Designing an antibody against a bacterial DUF3601 protein

A tyrosine sits in a loop of this target, a bacterial DUF3601 domain-containing protein, flanked by an arginine and an aspartate. Our starting antibody Fv gathers side chains from both its chains around that ring.

Target: MSRFEVGKCYRVKKSFTALRDKFETGELLTYKESAYSRYDGITGHIFRDETPSTRVWDIYDGDTPDFGDLFEEVR

Starting antibody: VH: QVQLQESGPGLVAPSQSLSITCTVSGFSFSKVSVNWVRQPPGKGLEWLGMINYNGETFYNSALKSRLSISKDNSKSQVFLKMNSLHTDDTARYYCARLAEGRTDYWGQGTTLTVSS VL: DIVLTQSPASLSASVGETVTITCRASGNVSALLAWYQQKQGKSPQLLVYYAFILLDGVPSRFSGSGSGTQYSLKINSLQPEDFGSYYCQHWGSSDMTFGGGTKLEIK

Co-folded model of the target and the binder:
Amino acid sequence: MSRFEVGKCYRVKKSFTALRDKFETGELLTYKESAYSRYDGITGHIFRDETPSTRVWDIYDGDTPDFGDLFEEVR
Amino acid sequence: QVQLQESGPGLVAPSQSLSITCTVSGFSFSKVSVNWVRQPPGKGLEWLGMINYNGETFYNSALKSRLSISKDNSKSQVFLKMNSLHTDDTARYYCARLAEGRTDYWGQGTTLTVSS
Amino acid sequence: DIVLTQSPASLSASVGETVTITCRASGNVSALLAWYQQKQGKSPQLLVYYAFILLDGVPSRFSGSGSGTQYSLKINSLQPEDFGSYYCQHWGSSDMTFGGGTKLEIK
């Protein structure tokens, strides 16, 4: 999948660590929005987990992670 | 351990120029941006400008004609220059790191007094 | 430019009370909003980033909320160390801006 859709639920396919947040296999996340800061070159993908807490997957410019390797759409 | 430390002249006469150095340690410049922020006595925070990880500079539009920000990557230093000082420029001047989506580290600040 | 309007400008409260400070943006800030605490004579300290996420070490009695143009910082069960000034900040594709601040004083 090349991008997230607002309000859709995703499952973490395999554990990984973002800049400061950890995502574990099997976690369910509802996508809220993405934000970009040109000042530090970071895109943040913002989710809500089931507790509910806000989670952020942040990616530096130039990094090219494969979204489909990390997440799968649920529903 | 990440640190930012400002150093400057303390007291300067009106119409003169200010030069403040921010020395950064405990991390690489390659992925960070450095902000300059000031706070007049008893007042709020005012963003002055920044230099990003690519060396591109951005300035507060109201102050742009008087400001210059530069850096020396080999020394991990960022420089703020302000020309044509007024007494209204009296403030505490901070440098602060923007990295990893957050402004998490601030220097202690250095006080500038502009007095005739 | 995004203008951030904080309210109230000042607030008196007692230890143990719950308070809410608001930050209204003139345009959508897309969760690129932070909250800072500044105690008298000290540098600002980051509390909340991405509007909702507490910096490690910040007590859980602090929480950020909001969406679009309306954001809030809530402090449950105020402690003596929570008194000081609070600022919101936005940065993103527009110039960086701070709110005007909220001074939180002991009653």

The tyrosine is Y39. Target residues carry no prefix, H: and L: mark the antibody's heavy and light chains, and numbering is sequential along each chain. All structures and outcomes are computed, not measured, with binding judged by how a prediction model scores each interface. Every variant is compared with the parent, the best design so far.

1. What does L:G92M do? Result: the predicted effect is negative. The CDR-L3 glycine only grazes the target from Y36 to Y39, and with methionine the model cannot place the antibody confidently. There may be little room for a side chain here.

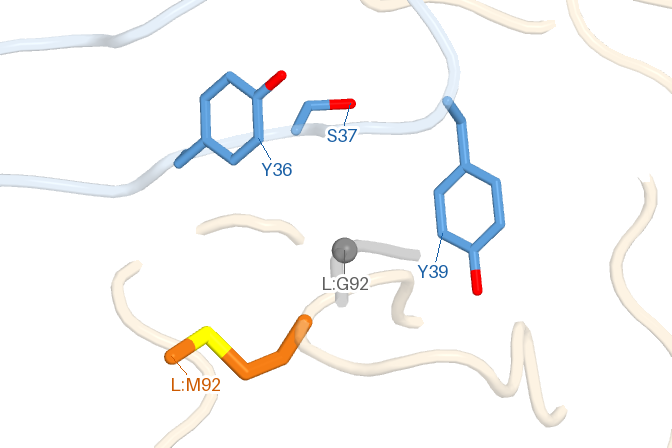
L:G92M near Y36, S37 and Y39, with the old side chain gray, the new one orange and target residues blue. Only one of the repeated predictions is pictured each time, with dashes for its possible hydrogen bonds; the discussion ignores those that don't recur across predictions.

2. How does H:E100T + H:G101R + L:Y49T + L:I53F fare? Result: it is inferior by the score. In the parent, H:E100 and L:Y49 hydrogen-bond to R20, the H:G101 backbone bonds to D40, and L:I53 rests on V56. The variant has no reliable pose, and no single swap can be blamed.

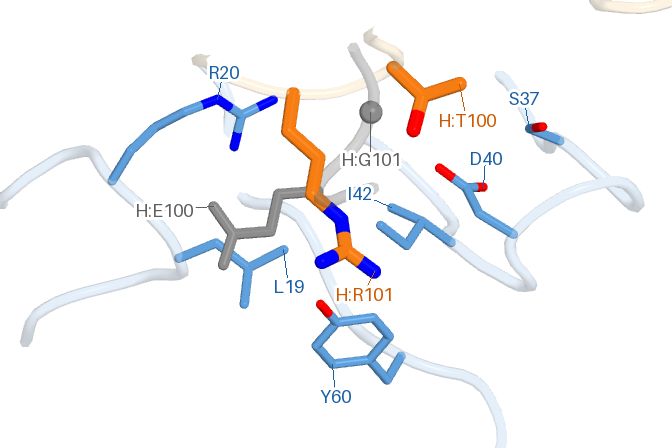
H:E100T and H:G101R overlaid on the parent's pose, near L19, R20, D40 and I42.

3. What about L:S93D in CDR-L3? Result: predicted binding is essentially unchanged. Serine brushes Y36 and R38, while aspartate makes a backbone hydrogen bond to R38. That brings no clear gain, so the parent stays.

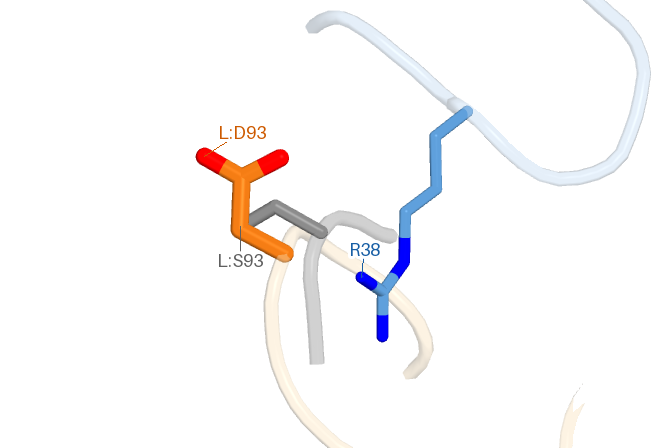
L:S93D beside R38.

4. What happens with L:Y49P? Result: the predicted effect is strongly negative. This framework tyrosine lies against R20 and hydrogen-bonds to it. Proline offers neither an aromatic face nor a hydroxyl and may distort the backbone, which could explain why no dependable pose emerges.

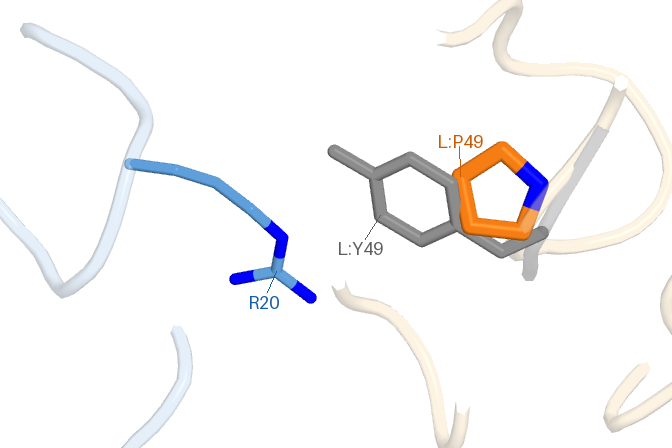
L:Y49P overlaid on the parent's pose, beside R20.

5. Next, H:F58Y + L:S30L + L:G92K + L:S94N? Result: the score finds it inferior. In the parent, H:F58 leans on R38 and Y39, L:S94 makes a backbone hydrogen bond to Y39, and the other two sit lightly on the surface. The new pose is uncertain. Replacing L:G92 is a suspect, though it is not isolated here.

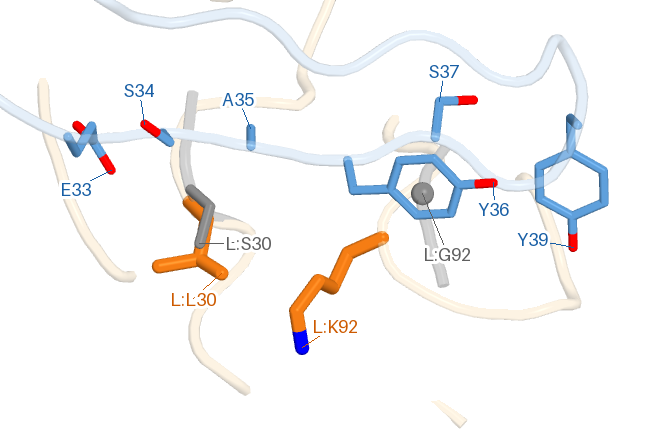
L:S30L and L:G92K overlaid on the parent's pose, near E33 to S37 and Y39.

6. What does H:L98F bring to CDR-H3? Result: the predicted effect is positive. Like leucine, phenylalanine packs against Y39 and D40, but its broad ring may fit there more snugly. A backbone-to-backbone hydrogen bond also appears between L:G92 and R38. This variant becomes the parent.

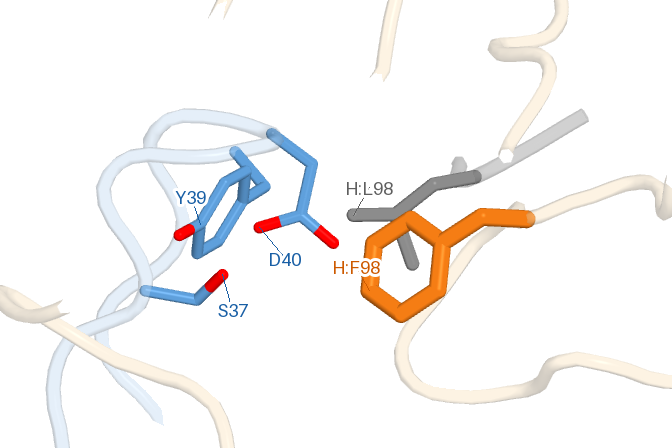
H:L98F with S37, Y39 and D40.

7. How does L:S30F in CDR-L1 compare? Result: it scores as inferior. Serine now sits against A35, whereas phenylalanine merely skims E33, S34 and A35, apparently finding no pocket. H:S33 and H:Y53 gain contacts with the Y39 loop, but the L:G92 bond to R38 goes.

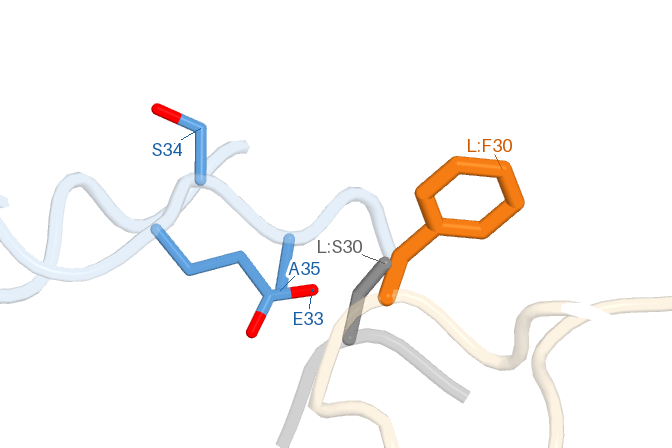
L:S30F near E33, S34 and A35.

8. And H:F98I + H:G101E + L:F52L + L:G92L? Result: the predicted effect is negative, by a wide margin. The swaps remove the rings resting on Y39 and T54, put an acid near the acidic D40, and replace the glycine bonded to R38. Any of these could contribute, and the pose is too uncertain to say more.

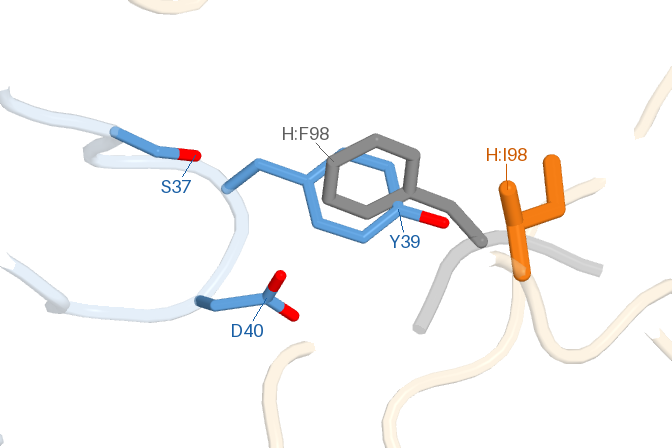
H:F98I near S37, Y39 and D40.

9. What comes of H:E100I? Result: the score is about level. Isoleucine keeps both the packing on L19 and the backbone hydrogen bond to R20, suggesting that the charge is dispensable. Contacts around R38 and Y39 reshuffle, including loss of the L:D95 salt bridge to R38. Glutamate stays.

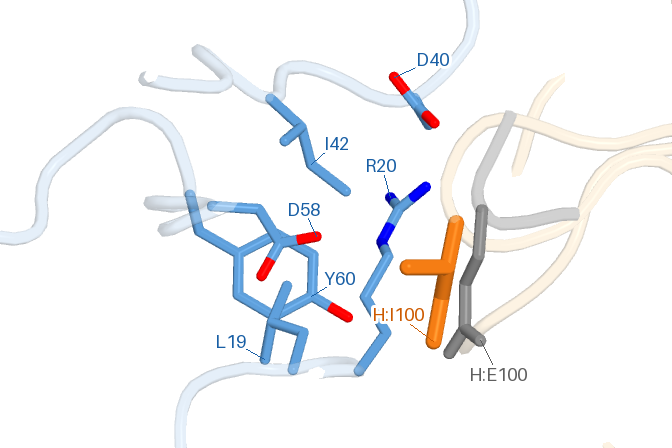
H:E100I with L19, R20, D40 and I42.

10. What does L:G92V do? Result: the variant is far inferior by the score. The parent's glycine bonds to the R38 backbone, while valine leaves no trustworthy pose. As with methionine, crowding is plausible, or the loop may need a backbone shape that glycine adopts most easily.

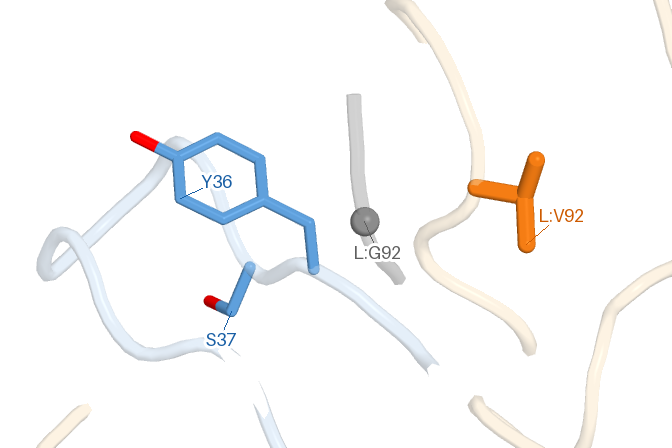
L:G92V near Y36 and S37.

11. How about H:G101V in CDR-H3? Result: the predicted effect is strongly positive. This glycine only grazes D40 in the parent. Valine packs against S37 and I42 and makes a backbone hydrogen bond to D40, so it probably fills a vacant spot. H:E100 also bonds to D40 and L:Y49 to R20, while L:G92 and L:D95 lose their links to R38 and H:W47 leaves Y39. The swap is carried forward.

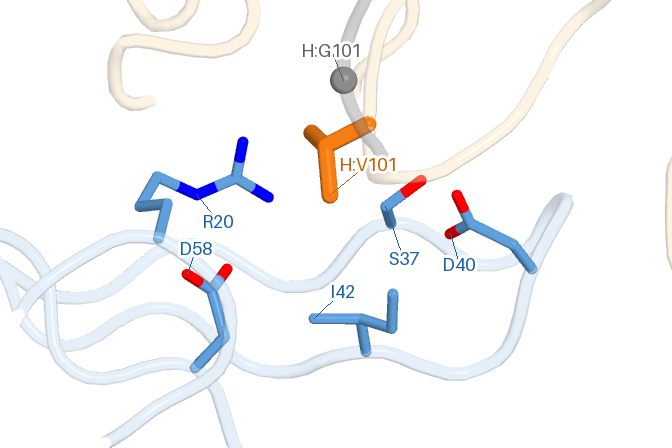
H:G101V with S37, D40 and I42.

12. What does L:S93D do in this parent? Result: again, the predicted effect is neutral. Serine scarcely reaches R38 and aspartate has no lasting target contact, so the potential charge pair goes unused. The swap is not kept.

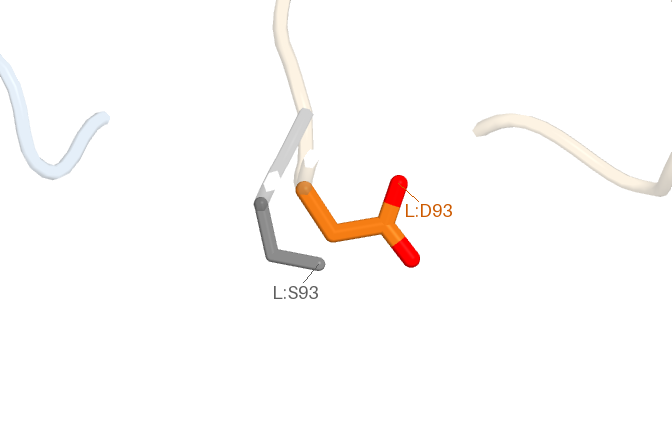
L:S93D, with no target residue near enough to draw.

13. How does H:V32S + H:N54G + L:I53L + L:S93D fare? Result: it is superior by the score, and all four swaps join the parent. Neither heavy-chain position steadily touches the target, L:L53 covers T54 and V56 as isoleucine did, and L:D93 only brushes R38. These contacts don't explain the gain. Elsewhere, H:W47 returns to Y39 and L:Y50 adds packing on G44 and D58, hinting at an indirect effect that no single swap can claim.

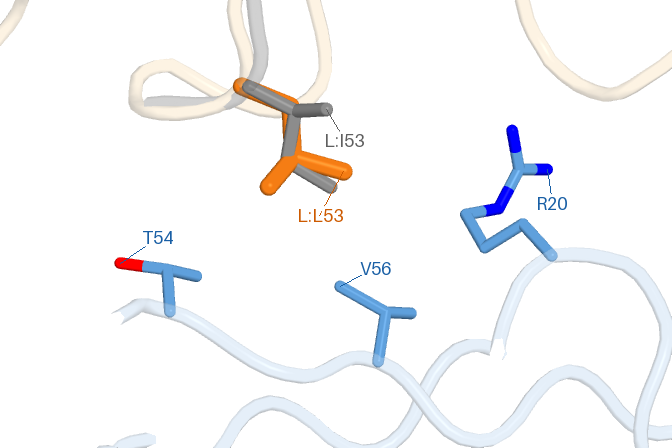
L:I53L with R20, T54 and V56.

14. What follows from H:A99G? Result: a large negative effect is predicted. Alanine hardly touches D40, and glycine gains a backbone hydrogen bond to R20. Other contacts appear too, but H:F98 comes off Y39 and D40, and H:Y53 off D40. The lost methyl group may have helped hold CDR-H3 in shape.

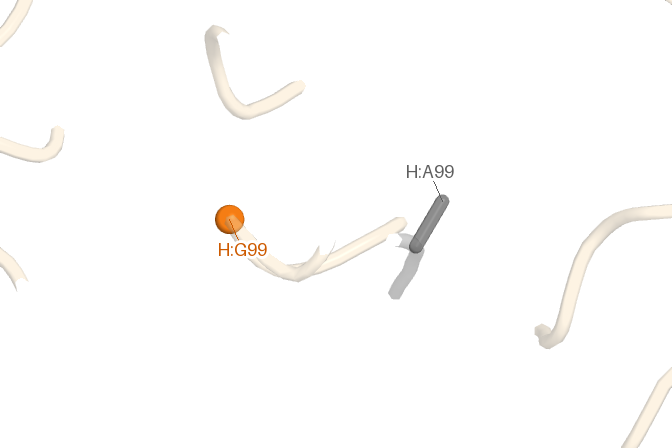
H:A99G, with the parent overlaid on the new pose and no target residue near enough to draw.

15. What about H:S33G + H:F58Y + L:W91Y + L:D95P? Result: the score barely moves, and the parent stands. Both new tyrosines keep the packing on Y39, and H:Y58 also reaches R38, but L:Y91 lacks the tryptophan's hydrogen bond to S37. The other two positions contribute little contact before or after. Gains and losses may cancel.

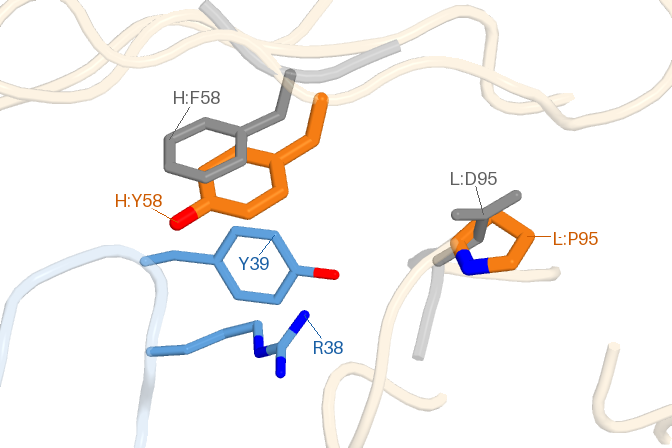
H:F58Y and L:D95P with R38 and Y39.

The best design is variant 13, carrying H:V32S + H:N54G + H:L98F + H:G101V + L:I53L + L:S93D. Its modelled interface is confident, and its predicted binding is far superior to the start's.

Final antibody: VH: QVQLQESGPGLVAPSQSLSITCTVSGFSFSKSSVNWVRQPPGKGLEWLGMINYGGETFYNSALKSRLSISKDNSKSQVFLKMNSLHTDDTARYYCARFAEVRTDYWGQGTTLTVSS VL: DIVLTQSPASLSASVGETVTITCRASGNVSALLAWYQQKQGKSPQLLVYYAFLLLDGVPSRFSGSGSGTQYSLKINSLQPEDFGSYYCQHWGDSDMTFGGGTKLEIK

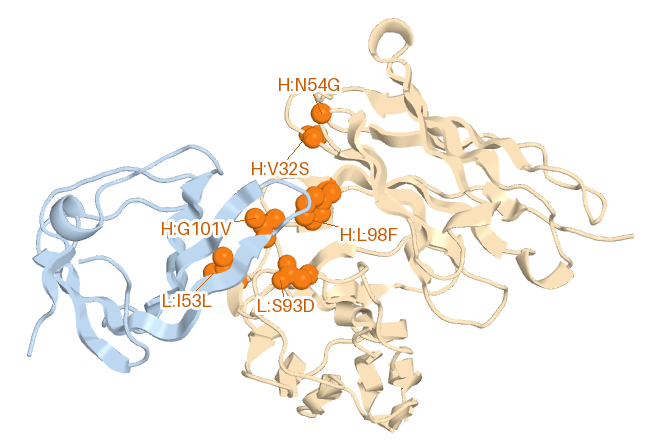
The final complex, with the target pale blue, the antibody pale orange and changed side chains as orange spheres.

So what does this target want? The predictions favor an aromatic and hydrophobic enclosure for Y39, built from H:W47, H:M50, H:F58, H:F98, L:W91 and L:M96, with phenylalanine preferred to leucine at H:98. They favor a compact hydrophobic side chain, valine, at H:101 against S37 and I42. Backbone hydrogen bonds tie down R20, Y39 and D40. Alongside, L:Y49 and L:Y50 lie against R20, while L:F52 and L:L53 cover the strand bearing T54 and V56.

Acidic side chains at H:100 and L:93 show no clear advantage of their own. The predictions argue against replacing glycine at L:92, putting a large ring at L:30 or proline at L:49, and trimming H:A99 to glycine.